# Mutating a minibinder against an EthD family reductase

The target is an EthD family reductase from Actinomycetes.

Target sequence: MYTIVILTRPMAGMGREDFLEHYRTTHYDLATKIPGLLYYQQAEVAHGAEGWGVGDEAFPTHVGLSTYTFASREDAEAGFASAEGVAVDADTGTFMDWPSVLFAPATVIQSFGSPV

Starting binder, 92 residues: STSVKFEKISEEEYEAILTIGDEEYKLVFILEDDENAPLIVRLYDKNGKFIKEVNVGLSKKKRKRLMKRIHNSDKLAQMRFAITVVPYVLNN

Backbone model:
Amino acid sequence: MYTIVILTRPMAGMGREDFLEHYRTTHYDLATKIPGLLYYQQAEVAHGAEGWGVGDEAFPTHVGLSTYTFASREDAEAGFASAEGVAVDADTGTFMDWPSVLFAPATVIQSFGSPV
Amino acid sequence: STSVKFEKISEEEYEAILTIGDEEYKLVFILEDDENAPLIVRLYDKNGKFIKEVNVGLSKKKRKRLMKRIHNSDKLAQMRFAITVVPYVLNN
Repeated sequence: MYTIVILTRPMAGMGREDFLEHYRTTHYDLATKIPGLLYYQQAEVAHGAEGWGVGDEAFPTHVGLSTYTFASREDAEAGFASAEGVAVDADTGTFMDWPSVLFAPATVIQSFGSPV
Repeated sequence: STSVKFEKISEEEYEAILTIGDEEYKLVFILEDDENAPLIVRLYDKNGKFIKEVNVGLSKKKRKRLMKRIHNSDKLAQMRFAITVVPYVLNN
């Protein structure tokens, strides 16, 4: 199992609400079409009291947290190289502040539970 | 298929060649030594024709750190970076 965790924030001039609307509609619809994708999750980063004070220092302006999980690194590479994967990354360029994106590809060590 | 070649040309310049199916794009990232300069991103087509350029507001330290990080990343990270940057340049 291979997973990619991504923290994002709105591009300059875009409000949080407009960012989240695009993220949960257009971006979600594109992401769920990636071939080989086994699990995909979008989350809103919590700040202030709801974020236990942690994110306010480390990633104070980041809004979206995405998780993409594949069976292998090779499957992730093929998925993001596909027409569907290209469409997702092209959409990222239209509304996300790409210089500040935090990107963590990782090999899954263990999993527990069913998120759905 | 999609592929990328990401190269450091000098301390002040990086290049990415992105192939998407039959299309090819060249990105040129220019890191001027001036503290007040932006990161400059230029886009060219497969025939070397200039398409567009944008300025990205990053401090001298931040733009050097960004380009070094991507250059030292694996192929997947470099590919996804280039795919994201192309439409950003086109739309700004």

All structures and binding outcomes here come from computation, and none from experiment.

## Met79Ala

Met79Ala, in the binder's second helix, is computed to be favorable. The methionine rests against target Phe80 and Ala81, whereas alanine makes no lasting contact. Binder Ile83 now reaches target Ala90, and binder Thr2 loses its hydrogen bond to the backbone of target Ala81. These contacts do not readily explain the gain. The mutant becomes the template, the design on which further mutations are made.

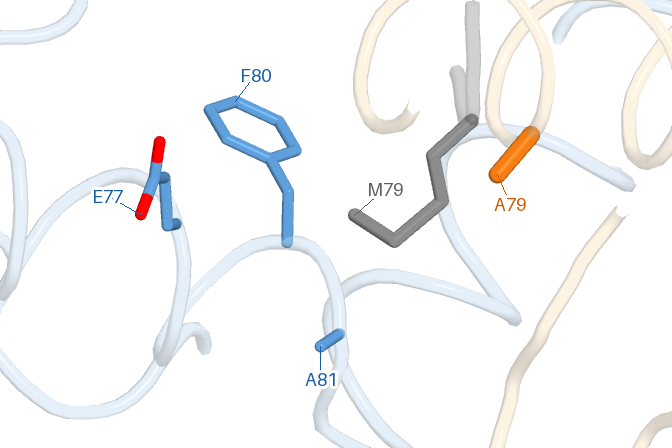
Met79Ala, with the old side chain in gray, the new one in orange, and target Glu77, Phe80 and Ala81 in blue. Here and below, any dashes link polar atoms that lie close in one sampled model; the text counts only contacts that most of the models share.

## Phe81Met/Pro87Glu/Tyr88Arg

Phe81Met/Pro87Glu/Tyr88Arg, all in the second helix, brings a large predicted loss. In the template, Phe81 and Tyr88 both lie against target Trp98, Tyr88 also meets target Met11 and Gly93, and Pro87 touches target Ala90. The mutant cannot be placed reliably on the target. Removing two aromatic rings and adding charges over this largely nonpolar surface is a plausible cause, but no single mutation can be blamed. The template is kept.

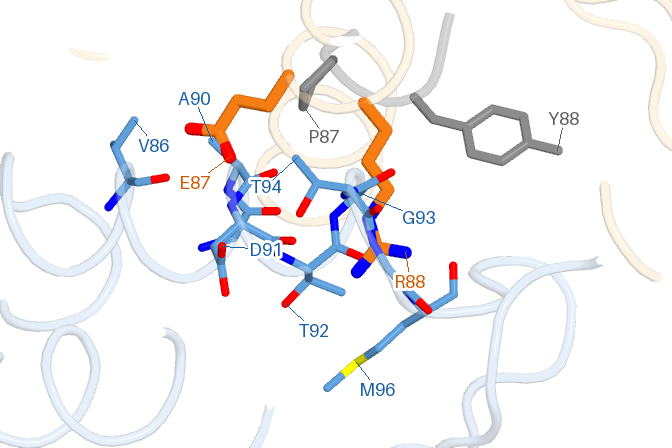
Tyr88Arg and Pro87Glu, overlaid on the template's pose, with target Val86 and the stretch from Asp89 to Met96.

## Arg69Tyr/Ala77Gly/Pro87Phe

With Arg69Tyr/Ala77Gly/Pro87Phe, the modelled interface improves. In the binder's first helix, Arg69 only grazes target Pro99 and Val101, while Tyr69 hydrogen-bonds to the backbone of target Phe103, a strand residue. In the second helix, Gly77 brushes that same phenylalanine, where alanine has no stable contact, and Phe87 takes over the proline's place against target Ala90.

Binder Thr2 regains its hydrogen bond and packing with target Ala81, and binder Leu76 meets target Phe80, although binder Ile83 leaves target Ala90. The new hydrogen bond and the broader side chain at 87 may both help, but this mutant does not separate them. All three mutations enter the template.

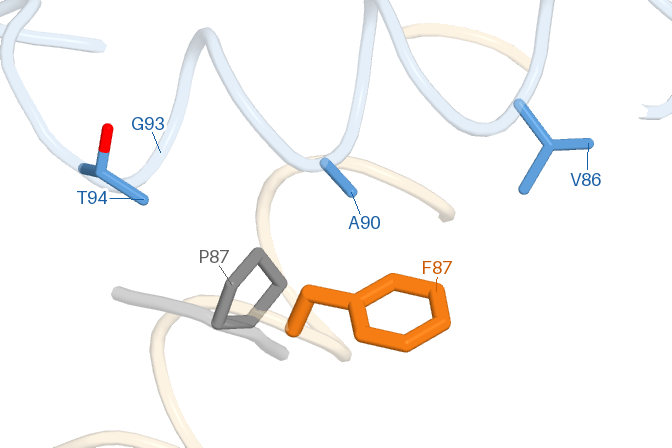
Pro87Phe, with target Val86, Ala90, Gly93 and Thr94.

## Ala79Met

Ala79Met, which restores the original residue, is predicted to boost binding. Methionine again covers target Phe80 and Ala81, which alanine does not steadily reach. Binder Thr2 adds contact with target Val86, and binder Leu76 with target Ala76. Since the opposite mutation is favorable in the starting design, the preference may depend on the three intervening mutations, or partly reflect variation between predictions. Met79 is carried forward.

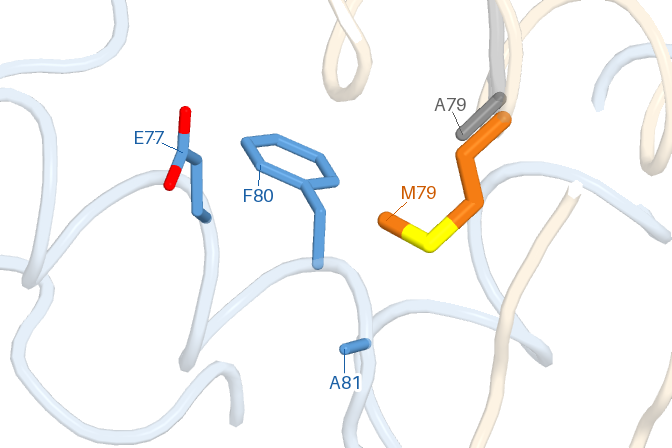
Ala79Met, with target Glu77, Phe80 and Ala81.

## Asp74Glu

Asp74Glu, in the loop before the binder's second helix, is computed to be unfavorable. Aspartate only skims target Tyr2, while the longer glutamate forms a salt bridge with target Arg73. Binder Ile83 and Asn91 also pick up target Ala90 and Thr94, respectively. However, binder Tyr69 loses its hydrogen bond to target Phe103, and binder Leu76 comes away from target Ala76 and Phe103. The added charge pair apparently does not repay those losses, and Asp74 stays.

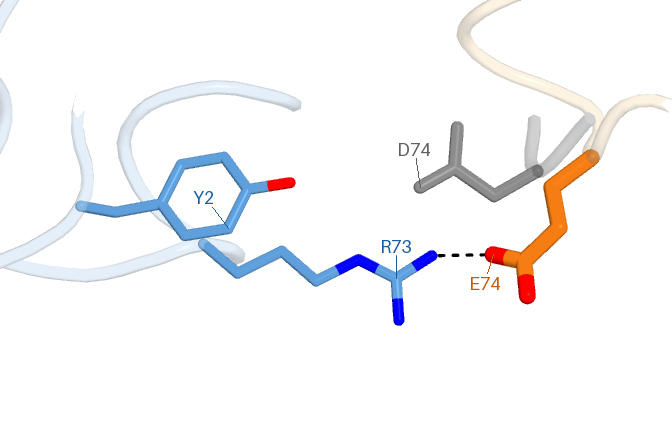
Asp74Glu, with target Tyr2 and Arg73.

## Thr84Pro

Thr84Pro, within the second helix, is predicted to impair binding severely. Threonine hydrogen-bonds to the backbone of target Asp89 and sits against target Thr92 and Trp98. Proline keeps only the tryptophan contact, and the binder shifts. Its Lys62 finds the backbone of target Pro99 and Val101, but its Thr2 leaves target Ala81 and its Leu66 leaves target Pro99. Proline has no hydroxyl and tends to distort helices, and either could account for the result. The template is unchanged.

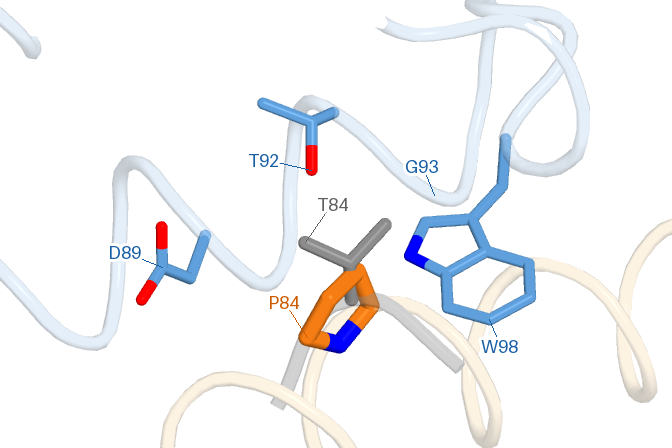
Thr84Pro, with target Asp89, Thr92, Gly93 and Trp98.

## Phe87Ile

The modelled interface deteriorates sharply with Phe87Ile. Both side chains touch target Ala90, and the only contact lost is between neighboring binder Tyr88 and target Gly93. That is little to explain so large an effect. A flat ring may cover this helical surface of the target better than a branched side chain does. Phe87 is retained.

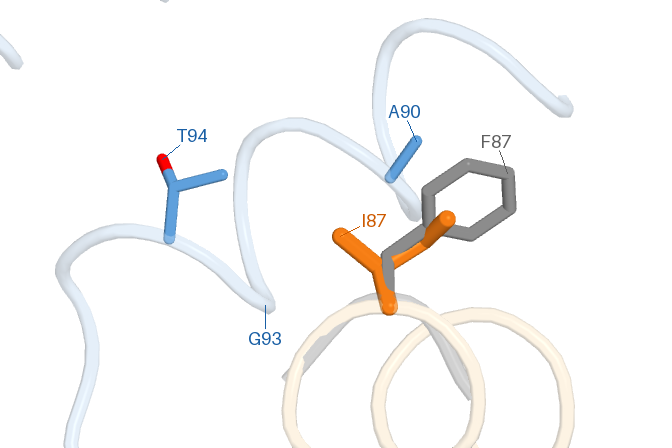
Phe87Ile, with target Ala90, Gly93 and Thr94.

## Arg65Phe

Arg65Phe, in the first helix, leaves predicted binding essentially unchanged. Neither residue holds a persistent contact with the target, which probably explains why exchanging a charge for an aromatic ring matters so little. The mutation is not adopted.

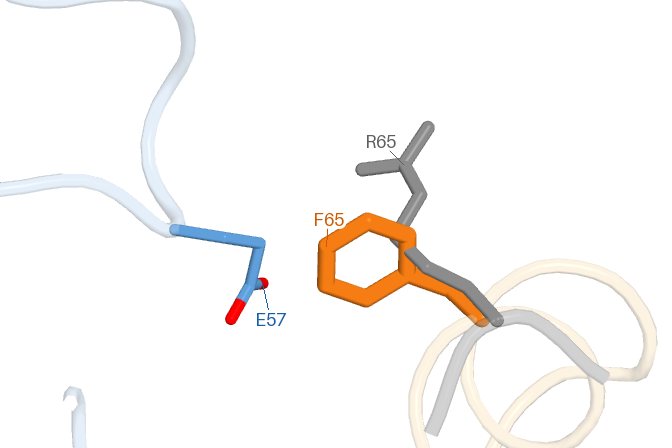
Arg65Phe, with target Glu57.

## Ile83Thr

Ile83Thr, in the second helix, gives a predicted gain. Like isoleucine, threonine lies against target Val86 and Asp89. Binder Phe87 now extends its contact to target Val86, while binder Tyr88 lets go of target Met11. No new hydrogen bond appears at position 83, so the benefit may come from a smaller side chain leaving room for Phe87, one helical turn away. Thr83 joins the template.

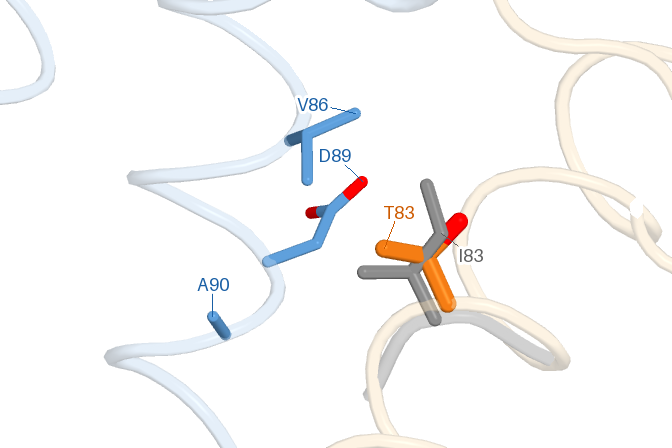
Ile83Thr, with target Val86, Asp89 and Ala90.

## Val56Ile/Leu76Val/Arg80Gly

Val56Ile/Leu76Val/Arg80Gly is computed to be highly unfavorable. In the template, Val56 on the fifth strand touches target Trp98. On the second helix, Leu76 nestles among target Ile4, Ala76, Glu77, Phe80 and Phe103, and binder Arg80 lies along target Phe80 while forming a salt bridge with target Asp89.

No dependable binding mode emerges for the mutant. Shortening the two helix residues probably removes central packing, and glycine may also weaken the helix, though the three effects cannot be told apart. None of the mutations is kept.

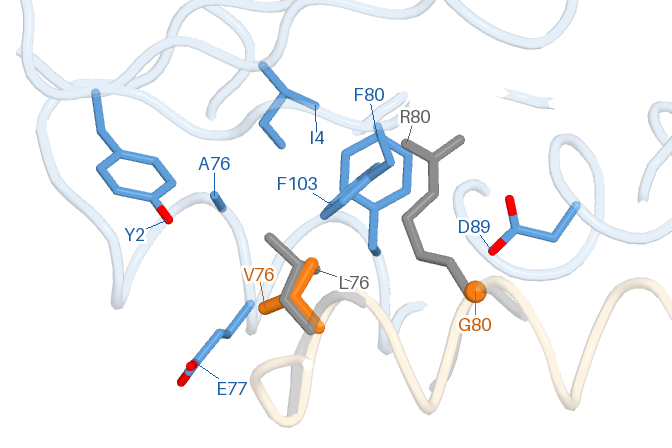
Leu76Val and Arg80Gly, overlaid on the template's pose, with target residues including Ile4, Phe80, Asp89 and Phe103.

## Val56Tyr

Val56Tyr is predicted to diminish binding greatly. Tyrosine preserves the valine's contact with target Trp98, adds target Pro99 and hydrogen-bonds to target Asp97. Binder Tyr88 also regains target Met11. The contacts therefore do not explain the loss, although the ring may be too bulky to fit without strain. Val56 remains.

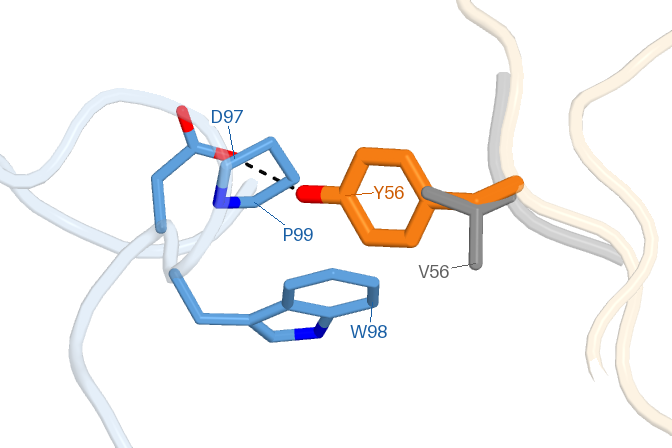
Val56Tyr, with target Asp97, Trp98 and Pro99.

## Thr84Pro alongside Thr83

Thr84Pro, now made on the template carrying Thr83, produces a large predicted loss. Proline touches target Asp89 and Trp98 but lacks the threonine's hydrogen bond to the Asp89 backbone and its contact with target Thr92. The binder again shifts, with its Lys62 bonding to the backbone of target Pro99 and its Thr2 detaching from target Ala81. Similar behavior in two backgrounds suggests that the substitution itself is responsible. Thr84 stays.

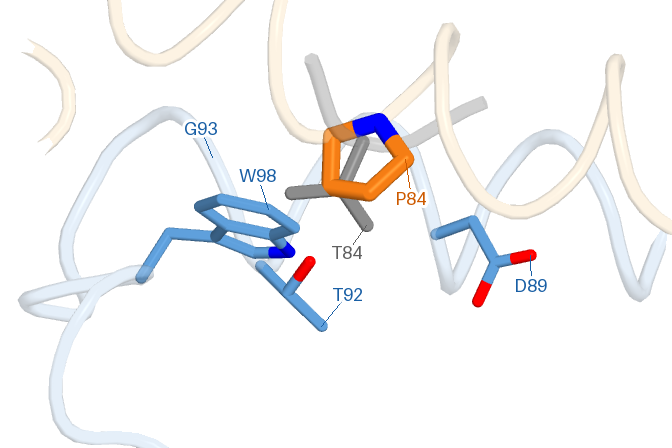
Thr84Pro, with target Asp89, Thr92, Gly93 and Trp98.

## Thr2Met/Leu58Lys/Thr84Arg

With Thr2Met/Leu58Lys/Thr84Arg, the modelled interface deteriorates drastically. In the template, Thr2 on the first strand hydrogen-bonds to the backbone of target Ala81 and touches target Val86. Binder Leu58, in a loop, leans on target Pro99, and binder Thr84 fits among target Asp89, Thr92 and Trp98. The mutant's position is too uncertain to assign contacts. Long charged side chains may suit the sites at 58 and 84 poorly, but each mutation's share is unknown. The template stands.

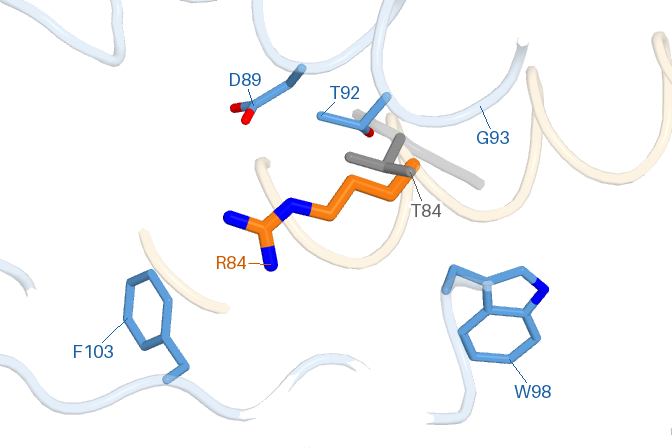
Thr84Arg, with target Asp89, Thr92, Gly93, Trp98 and Phe103.

## Thr2Ile

Thr2Ile is predicted to impair binding. Isoleucine still lies against target Ala81 and Val86, but hydrogen bonding to Ala81 disappears, including that between the two backbones. As the packing survives, threonine's advantage probably lies in polar contact and in how it positions the start of the binder's chain. Thr2 is kept.

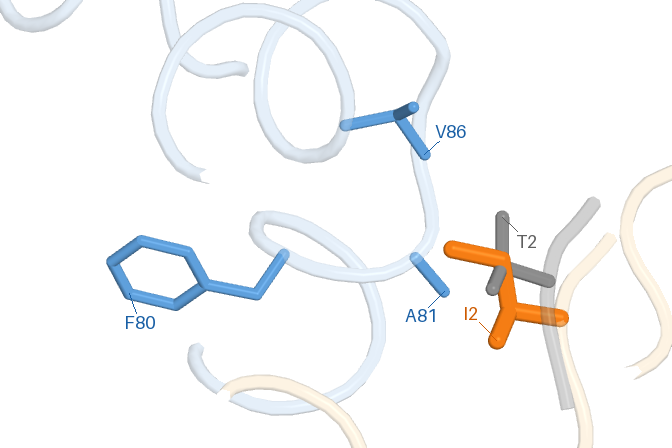
Thr2Ile, with target Phe80, Ala81 and Val86.

## Gly77Trp

A large predicted loss follows from Gly77Trp, in the second helix. Tryptophan presses against target Phe103, which glycine only brushes, but binder Thr2 loses its hydrogen bonding and packing with target Ala81. Binder Asp74 gains a salt bridge to target Arg73 while also approaching the like-charged target Glu77. The bulky ring may act as a wedge that disturbs contacts farther away. The template retains Gly77.

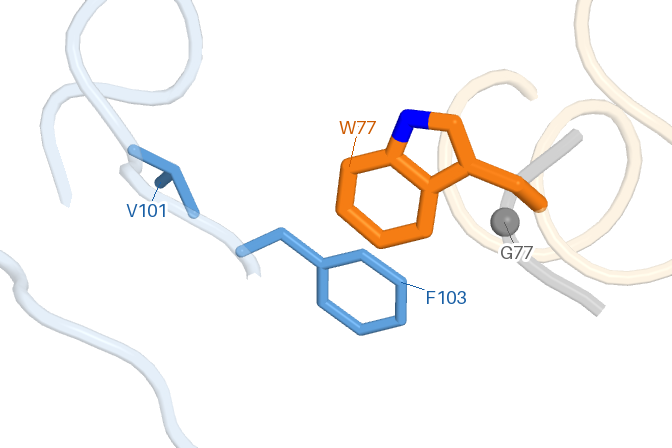
Gly77Trp, with target Val101 and Phe103.

## Thr2Leu/Val56Lys/Tyr88Ile

Thr2Leu/Val56Lys/Tyr88Ile is computed to be strongly unfavorable. Binder Leu2 touches target Ala81 and Val86 without the threonine's hydrogen bonding, and binder Ile20 loses target Val86. Binder Lys56 keeps target Trp98 and adds target Pro99 and a salt bridge to target Asp97. Binder Ile88, like the tyrosine, meets target Gly93 and Trp98. The changes at 2 and 56 echo Thr2Ile and Val56Tyr, so both may contribute, as may losing the ring at 88. The mutant is set aside.

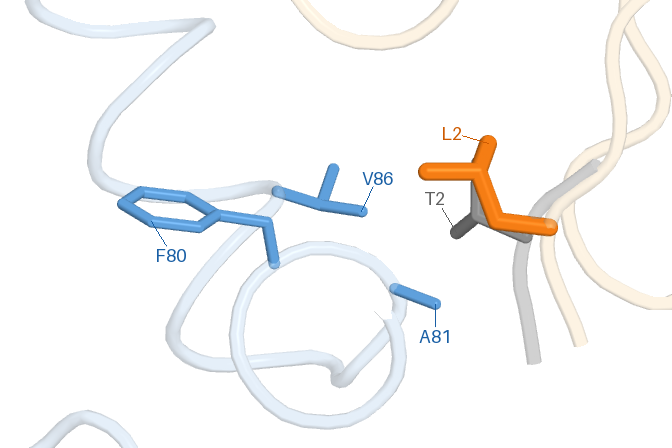
Thr2Leu, with target Phe80, Ala81 and Val86.

## Leu58Arg

Leu58Arg is predicted to diminish binding sharply. Leucine offers a nonpolar surface to the ring of target Pro99, whereas arginine finds no stable partner. Binder Lys62, Arg65 and Leu66 gain contacts with target Pro99, Ser100 and Trp98, respectively. Meanwhile, binder Tyr69 loses its hydrogen bond to target Phe103, and binder Leu76 loses target Ile4 and Phe103. The loop leucine thus seems to support contacts beyond its own, and it stays in the template.

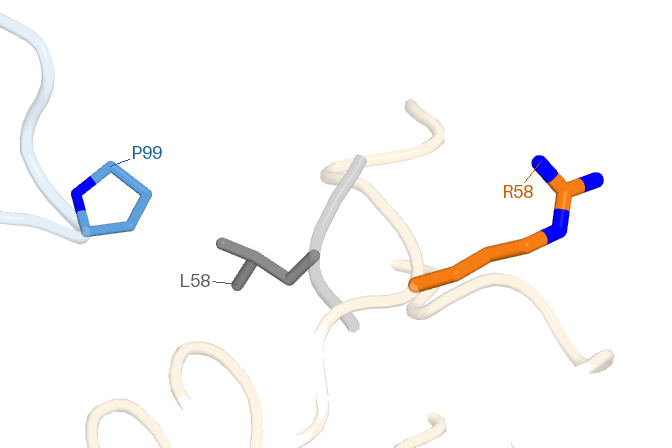
Leu58Arg, with target Pro99.

## Arg80Met

Arg80Met, in the second helix, is computed to be roughly neutral. Methionine gives up the salt bridge with target Asp89, but still lies against target Phe80 and Asp89 and adds target Phe103. Either the charge pair contributes little or the extra nonpolar contact compensates for it. The template keeps Arg80.

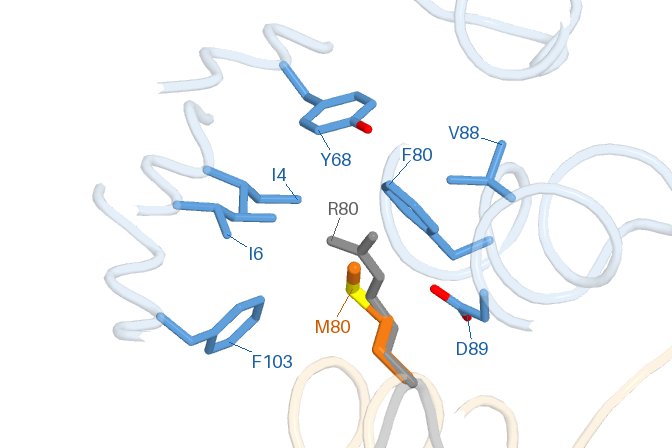
Arg80Met, with target Ile4, Ile6, Tyr68, Phe80, Val88, Asp89 and Phe103.

## Arg69Tyr/Ala77Gly/Ile83Thr/Pro87Phe

The best design is the template reached with Ile83Thr. It differs from the start by Arg69Tyr/Ala77Gly/Ile83Thr/Pro87Phe, position 79 having returned to methionine. Its interface is modelled with confidence, and the predicted gain over the starting binder is large.

Final sequence: STSVKFEKISEEEYEAILTIGDEEYKLVFILEDDENAPLIVRLYDKNGKFIKEVNVGLSKKKRKRLMKYIHNSDKLGQMRFATTVVFYVLNN

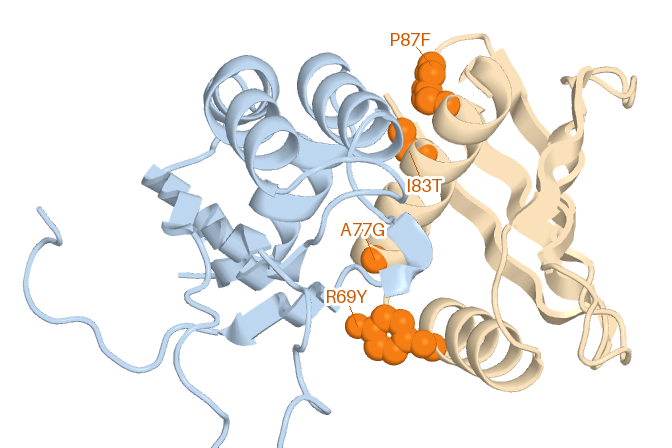
The final complex, with the target in pale blue, the binder in pale orange and side chains that differ from the start as orange spheres.

## What this target wants from a binder

The predictions favor a helix that packs closely across target Phe80, Val86, Asp89, Ala90 and Trp98. At one end, binder Leu76 and a long side chain at 80, either arginine or methionine, cover the region around target Phe80. Binder Met79 adds to this, though its advantage appears to depend on background. Farther along, threonine is preferred to isoleucine at 83, a hydrogen-bonding threonine to proline at 84, and phenylalanine to isoleucine at 87. A small residue suits position 77.

Around target Trp98 and Pro99, the favored design presents nonpolar and aromatic side chains: a compact Val56, together with Leu58, Leu66, Phe81, Val85 and Tyr88. Of these, only 56 and 58 are tested by single mutations. Hydrogen bonds to the target's backbone complete the interface, from binder Thr2 to target Ala81, binder Thr84 to target Asp89 and binder Tyr69 to target Phe103, though the tyrosine's contribution is never isolated.

The predictions disfavor bulky rings at 56 or 77, arginine at 58, proline at 84 and nonpolar replacements for Thr2. They also give little reason to pursue new salt bridges to target Arg73 or Asp97, since each mutant that gains one loses other contacts and shows a predicted loss overall.